Mutating a minibinder against bacterial phosphoglucomutase

Target, bacterial phosphoglucomutase (possibly a single domain): MTEEFGAPCYARIDAPATPEEKNKLKKLSAEDVKASEFAGEKIVGKYTSAAGNNEAIGGLKVATENGWFAARPSGTEDVYKIYAESFKSEEHLKQIQKEAQELVKEVLSPQPQKA

Starting binder, 94 residues: GNNNDDDEARLRRRLKKSDKYFKILSDAEDELEKAFPNAKKIDKKKVKKKIKKTVKKFLKKFNKAVDDDEDDDDFLKRILEEEKEDFLEKIDKL

A model of the two together, with the target as the first chain:
């Protein structure tokens, strides 16, 4: 029996969002995402509508070497949707989903940062 | 070991394809967002018809994009199915 194999994994999850939070997600800039690492990997791309490199999505996309997520406001429900893919494993996918929800909640927070 | 060029190319293809499909979805949502406030007012039947038309246009564009895609994978088809169901559910609530 061979060891476990990593395979591409993908999923969508929804998280509650007020209309105000959805609008903020639509207008988010890359500078609002302070992190340089995500899900245990270096961030290789941040994409937002304000930067002009994610106009098709109207939200936030973050990419690392082995995965990515896209967070979009729903136009039909009071949620935002997180689409995620891992090229490593289902465990990594779950980490991406968890950290994506945390990151989006943080950047949508009214509190400005200040460590 | 590591073949970073293949991994980077795969990532780039997925990101680019997702942009195309999410643009189609975003355009449909913009049209629906304009229609839903009117449904609350006076022209419920006309709004439902317009929403169904918009969903039909979305499905046509998305299916064509999937048919044209060499990297046919279940992720994008799953996006289509889930978003379609969300739209149809919203119409039923009108």
């Amino acid at each position: 029996m061979t060891e476990e194999f990593g395979a591409p994994c993908y999923a969508r999850i929804d998280a509650p969002a007020t209309p105000e939070e959805k609008n903020k997600l639509k207008k988010l800039s890359a500078e609002d995402v302070k992190a340089s690492e995500f899900a245990g990997e270096k961030i290789v791309g941040k994409y937002t509508s304000a930067a002009g490199n994610n106009e098709a999505i109207g939200g936030l996309k973050v990419a690392t070497e082995n995965g990515w997520f896209a967070a979009r406001p729903s136009g039909t429900e009071d949620v935002y949707k997180i689409y995620a893919e891992s090229f490593k494993s289902e465990e990594h996918l779950k980490q991406i989903q968890k950290e994506a929800q945390e990151l989006v909640k943080e950047v949508l927070s009214p509190q400005p940062q200040k460590a | 070991g590591n073949n970073n060029d293949d991994d980077e190319a795969r990532l780039r293809r997925r990101l680019k394809k997702s942009d195309k499909y999410f643009k189609i979805l975003s355009d449909a949502e913009d049209e629906l967002e304009k229609a839903f406030p009117n449904a609350k007012k006076i022209d419920k039947k006309k709004v439902k018809k317009k929403i169904k038309k918009t969903v039909k246009k979305f499905l046509k564009k998305f299916n064509k994009a999937v048919d044209d895609d060499e990297d046919d994978d279940d992720f994008l088809k799953r996006i289509l199915e889930e978003e379609k169901e969300d739209f149809l559910e919203k119409i039923d609530k009108l």

The site is a face of target strands carrying Y10, R12, Y47, K61, W68, R72, K81, Y83 and E85, bordered by loop residues such as E65, T76 and F87. The binder meets it mainly with helices 1 and 3. Every structure and binding verdict here comes from computation rather than experiment.

Each step mutates the template, the best design so far, and is judged against it. Mutated positions always belong to the binder.

Step 1. F to R at position 22, K to Y at 23, L to I at 25 and F to A at 87: a large predicted regression from the template. The variant has no reliable docking. Binder F22 normally lies against target I57, A70, R72 and Y83, so arginine probably both removes nonpolar packing and repels R72.

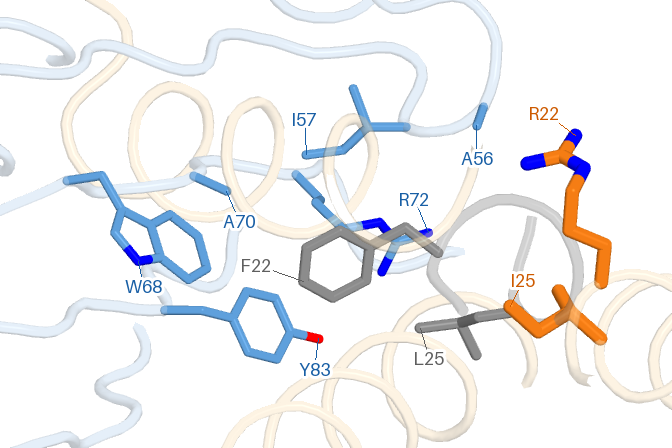
F to R at 22 and L to I at 25, overlaid on the template pose near target I57, A70, R72 and Y83, with old side chains gray, new ones orange and target residues blue. Throughout, dashed lines are the polar contacts of just the one model drawn; the text follows the consensus of the predictions, so the two can differ.

Step 2. The thing to know about L to T at position 11, E to K at 33 and F to H at 75 is that together they weaken predicted binding. No convincing pose emerges. Binder L11 and F75 both cover target W68 in the template, but their separate effects are unknown here.

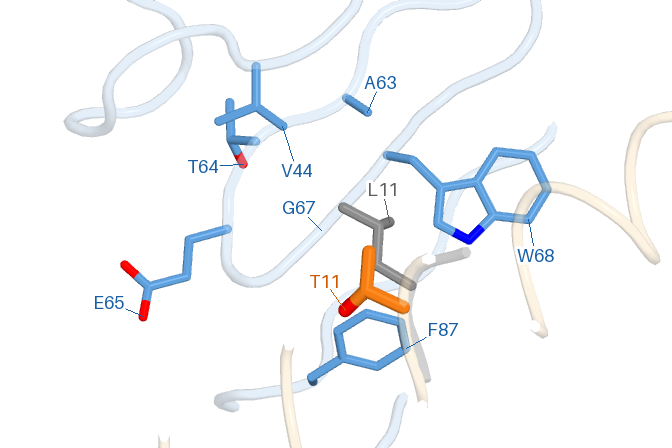
L to T at 11, overlaid on the template pose near target A63, W68 and F87.

Step 3. With K to R at position 23, I to T at 79, E to K at 83 and D to Y at 86, the calculations strongly disfavor the complex. Its geometry becomes uncertain. Both replaced acids form salt bridges with target R12 and K81, so removing them and adding a positive charge likely spoils that pairing.

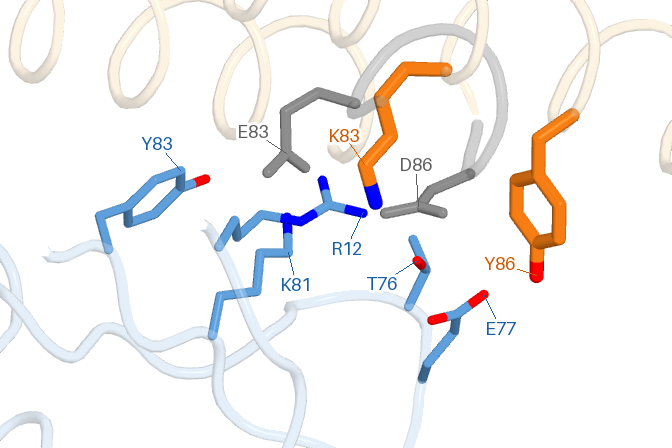
E to K at 83 and D to Y at 86, with target R12, K81 and Y83.

Step 4. E to V at position 8, I to M at 79, E to D at 83 and K to L at 90: a predicted improvement, and the new template. The shorter acid keeps the salt bridges to target R12 and K81 and the hydrogen bond to Y83. Methionine still rests on target Y83, leucine only grazes T76, and valine has no steady partner. These contacts don't explain the gain.

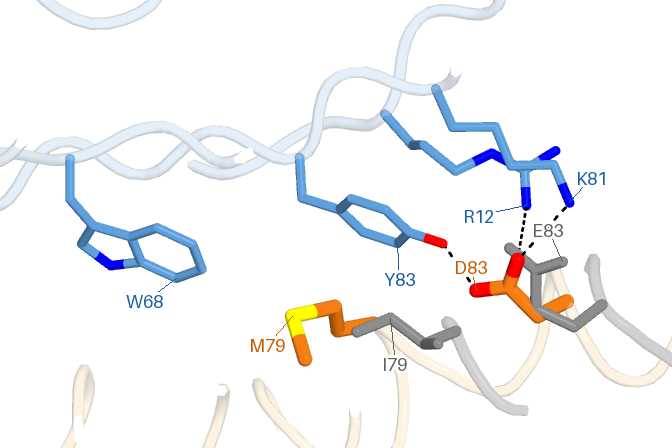
E to D at 83 and I to M at 79, with target R12, K81 and Y83.

Step 5. What matters about F to R at position 22, S to D at 26, F to M at 36 and M to I at 79 is that they sharply weaken the predicted interaction. Docking is unreliable. As in step 1, arginine replaces the ring beside target A70, R72 and Y83, making it the leading suspect.

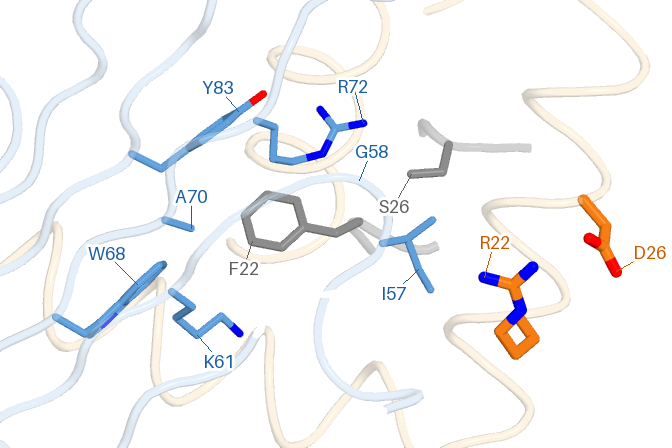
F to R at 22 and S to D at 26, overlaid on the template pose near target A70, R72 and Y83.

Step 6. For L to T at position 11, R to H at 14, D to A at 67 and R to K at 78, the calculations strongly favor the complex, and this becomes the template. Threonine gives up leucine's contact with target F87, stays on W68 and hydrogen-bonds to the backbone of T64 and E65. Histidine trades a salt bridge with target E85 for a hydrogen bond and also touches F87. Lysine stays on target Y10 without arginine's hydrogen bond, and position 67 remains uninvolved. The new polar contacts plausibly help, though the same threonine appears in step 2, so context matters.

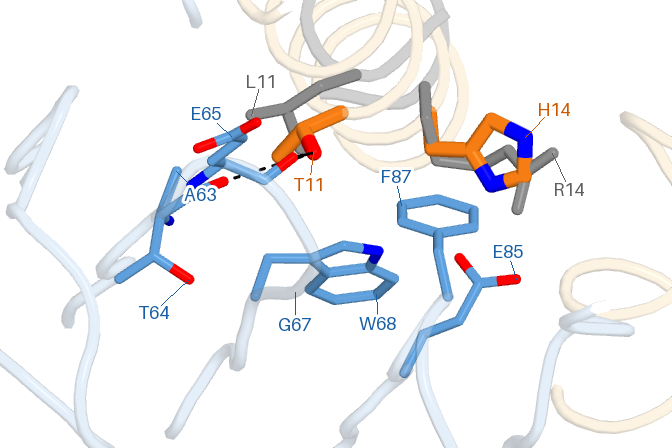
L to T at 11 and R to H at 14, with target T64, E65, W68, E85 and F87.

Step 7. R to H at position 10, F to H at 22, L to F at 25 and L to F at 90: a steep predicted drop from the template. No trustworthy pose remains. Histidine may be too polar for the patch that binder F22 covers, and too short to reproduce binder R10's hydrogen bond to target N66.

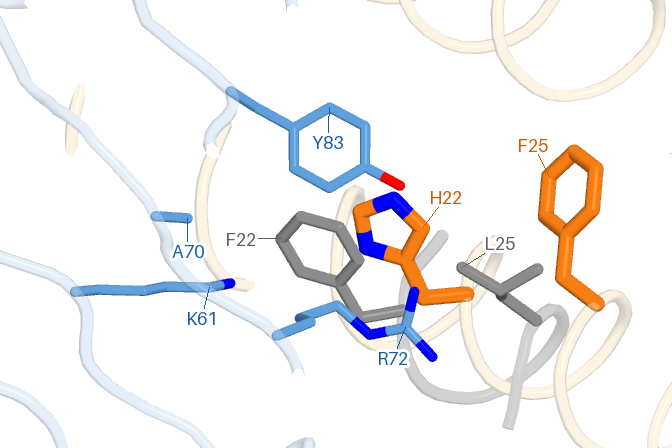
F to H at 22 and L to F at 25, with target K61, A70, R72 and Y83.

Step 8. The point about H to V at position 14, D to Q at 19 and L to E at 32 is that they greatly weaken modelled binding. The binder finds no dependable placement. Valine cannot hydrogen-bond to target E85, glutamine cannot form a salt bridge with K61, and glutamate puts a charge where leucine meets T76. Any of these could contribute.

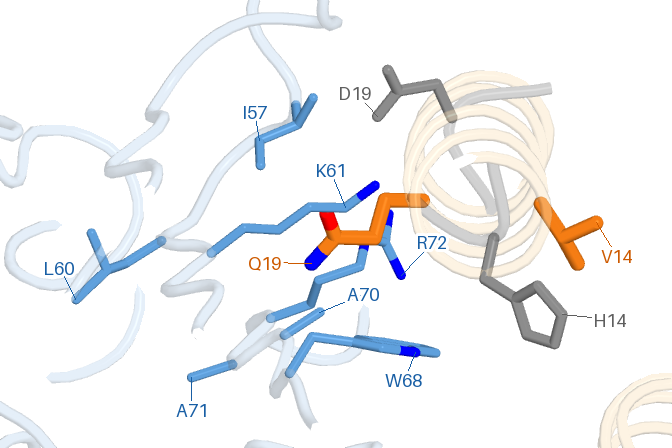
D to Q at 19 and H to V at 14, overlaid on the template pose with target I57, K61 and W68.

Step 9. With R to K at position 12, L to Q at 25, K to R at 78 and D to R at 83, the calculations weigh heavily against the complex. The binder shifts. Position 83 loses its salt bridges to target R12 and K81 and moves onto Y10, consistent with charge repulsion. Positions 12, 25 and 78 lose their respective contacts with target V44, R72 and Y10.

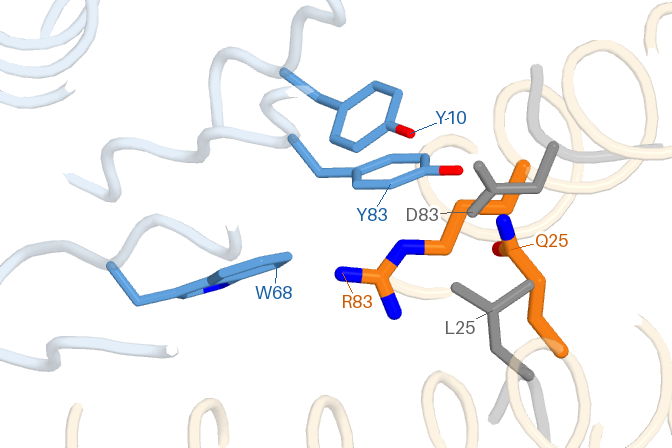
D to R at 83 and L to Q at 25, with the old binder overlaid on the new pose near target Y10, W68 and Y83.

Step 10. D to S at position 19, L to I at 25 and L to D at 90: a major predicted setback. The pose is unresolved. Serine cannot keep the salt bridge to target K61, a likely cost, while the other mutations alter leucines lying against target R72 and T76.

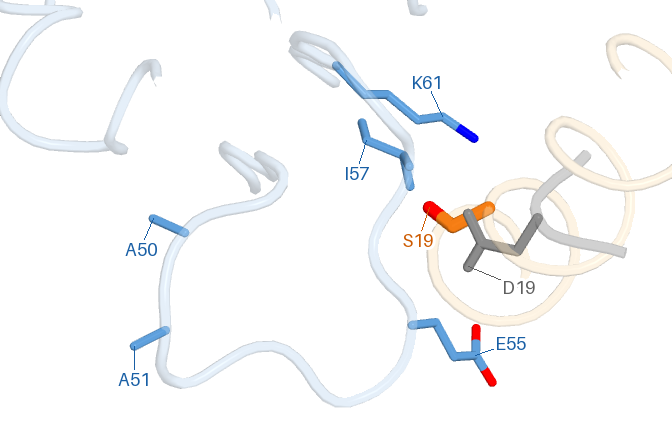
D to S at 19, with target A50, A51 and K61.

Step 11. The thing to know about R to M at position 12, K to A at 23 and K to G at 40 is that they strengthen predicted binding, giving a new template. Arginine's hydrogen bond to the target V44 backbone gives way to methionine lying against V44 and Y47, while positions 23 and 40 make little or no contact. The added nonpolar packing may outweigh the hydrogen bonds lost here and at target K61 and R72.

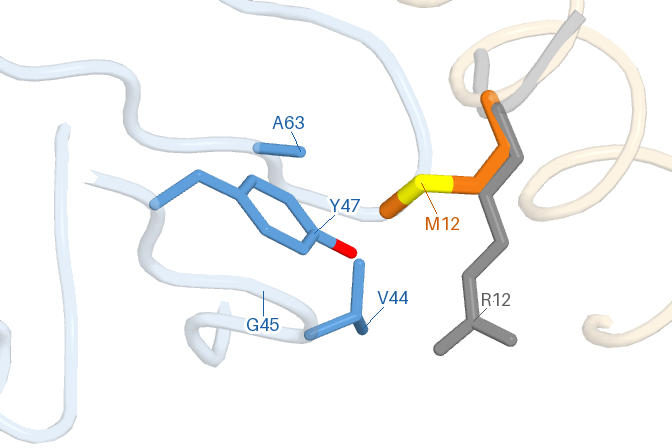
R to M at 12, with target V44, G45, Y47 and A63.

Step 12. For D to E at position 7, H to T at 14, S to K at 18 and K to E at 93, the calculations disfavor the complex. Position 7 remains an acid uncomfortably near target E65. Threonine keeps target F87 but loses E85, and position 93 loses its salt bridge to target E77. The new lysine pairs with target E85 and touches W68, apparently without making up the difference.

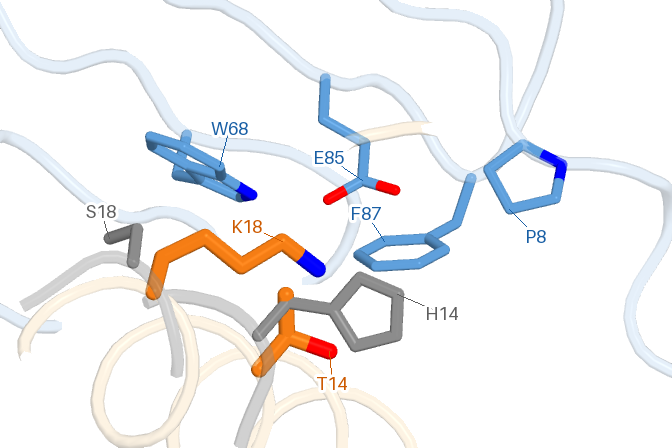
H to T at 14 and S to K at 18, with target W68, E85 and F87.

Step 13. V to L at position 8, L to V at 15, D to Y at 19 and K to H at 93: a large predicted regression. No credible docking results. Valine probably underfills leucine's place against target Y47, K61 and W68, and the charges that pair with target K61 and E77 are removed.

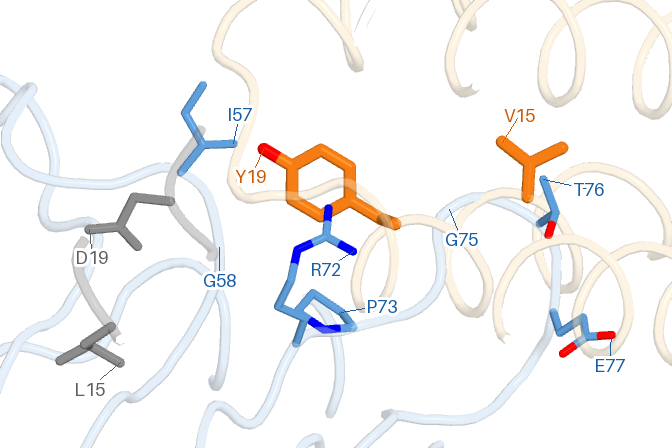
D to Y at 19 and L to V at 15, overlaid on the template pose with target I57, R72 and T76.

Step 14. What matters about R to K at position 10, F to V at 22, L to K at 32 and F to Y at 75 is that they severely weaken the modelled interaction. Placement is again uncertain. Valine seems too small to span target K61, A70, R72 and Y83, though the other mutations also disturb contacting residues.

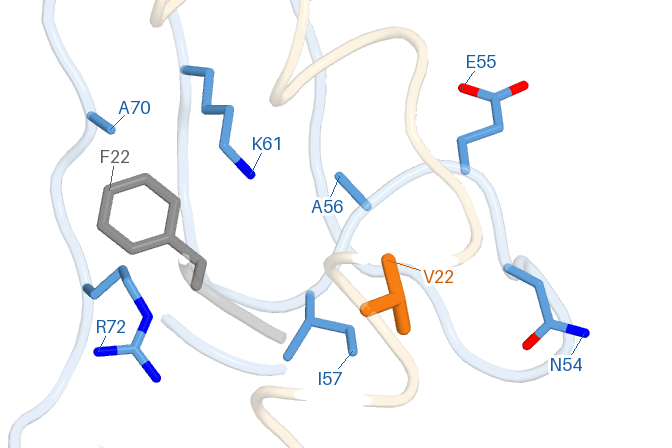
F to V at 22, overlaid on the template pose near target K61, A70 and R72.

Step 15. With H to Y at position 14, F to L at 22, K to R at 78 and F to Y at 87, the calculations strongly disfavor the complex. Leucine reaches only target I57, abandoning K61, A70, R72 and Y83, which suggests that being nonpolar is not enough here. Tyrosine at 14 loses target E85, while the contacts at 78 and 87 change little.

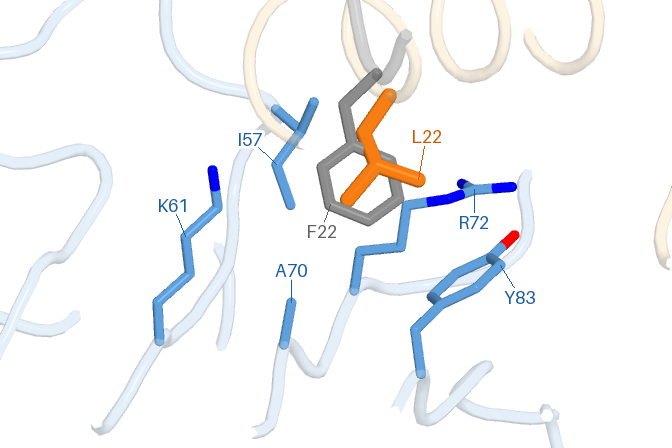
F to L at 22, with target I57, K61, A70, R72 and Y83.

Step 16. D to P at position 7, M to L at 12 and D to T at 19: a sharp predicted decline from the template. The model cannot settle on a pose. The salt bridge to target K61 is again impossible, and proline may also distort helix 1.

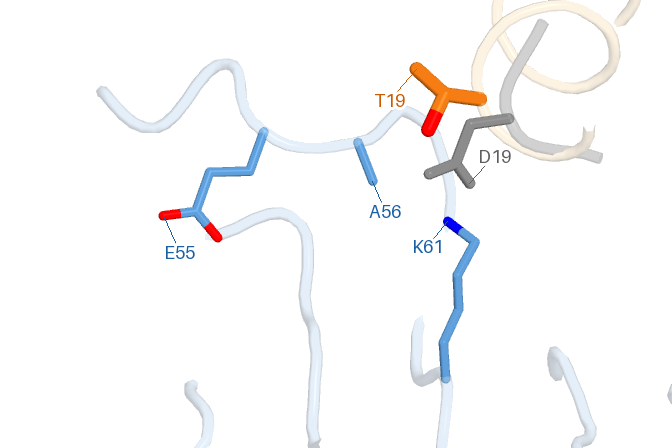
D to T at 19, overlaid on the template pose near target E55, A56 and K61.

Step 17. The point about F to I at position 22, L to M at 32 and F to Y at 75 is that they greatly weaken predicted binding. Docking stays unresolved. Isoleucine lacks the flat ring that covers target A70 and Y83, and tyrosine adds a hydroxyl that may not fit near target Y10 and W68.

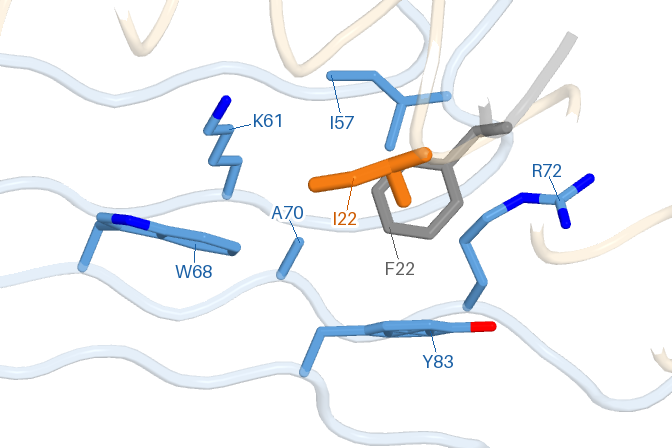
F to I at 22, with target K61, A70, R72 and Y83.

Step 18. For L to H at position 15, L to Y at 32 and L to F at 90, the calculations come out strongly against the complex. Histidine hydrogen-bonds to target K61 and still touches W68, but loses Y47, probably a poor trade on this partly aromatic surface. Tyrosine loses target T76, while phenylalanine keeps it.

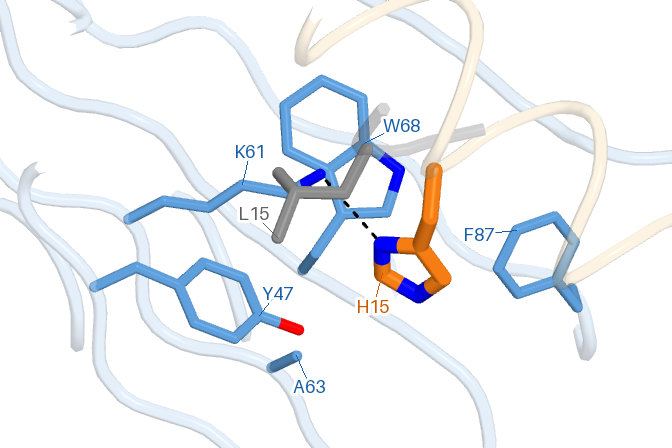
L to H at 15, with target Y47, K61 and W68.

Step 19. A to V at position 23, F to W at 75, D to R at 83 and L to R at 90: a large predicted regression. The binder moves, and arginine at 83 faces the like charge of target R12 with both salt bridges gone. Tryptophan keeps target Y10 but loses W68 and E85, position 90 leaves T76, and position 23 remains marginal.

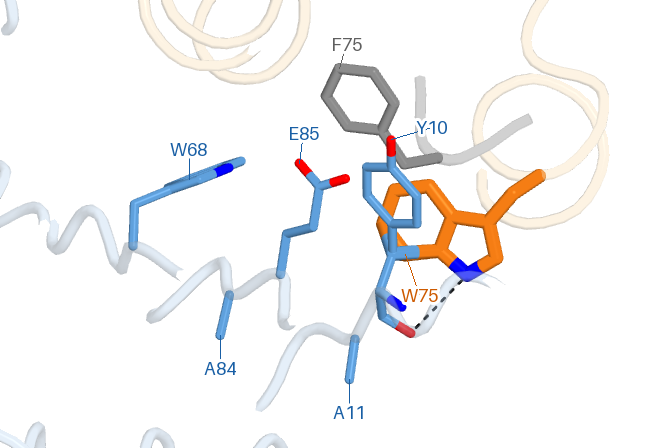
F to W at 75, with target Y10, W68 and E85.

The best design comes from step 11 and carries the mutations of steps 4, 6 and 11. It is predicted to bind far better than the start, with a confidently modelled interface.

Final binder: GNNNDDDVARTMRHLKKSDKYFAILSDAEDELEKAFPNAGKIDKKKVKKKIKKTVKKFLKKFNKAVADDEDDDDFLKKMLEEDKEDFLELIDKL

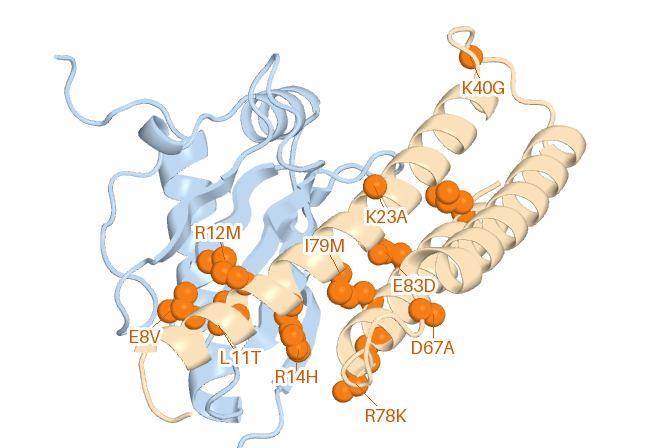
The whole final complex, target pale blue and binder pale orange, with side chains that differ from the start as orange spheres.

So what does this target want? No mutation is tested alone, so these preferences are inferences. The predictions favor phenylalanine at binder position 22, against target K61, A70, R72 and Y83, and at 75, against Y10 and W68. Every variant replacing either fares worse. Around them, they favor methionine at 12 and leucine at 15 by target Y47, methionine at 79 by Y83, and leucines at 25 by R72 and at 32 and 90 by T76.

They also favor acids facing the target's basic residues: binder D19 for K61, and D83 and D86 for R12 and K81. Binder T11 and H14 supply hydrogen bonds to the target's T64 and E65 backbone and its E85 side chain. The things to avoid are a positive charge at 83, a neutral residue at 19, a smaller or more polar residue at 15, and swapping out the phenylalanine at 22 or 75.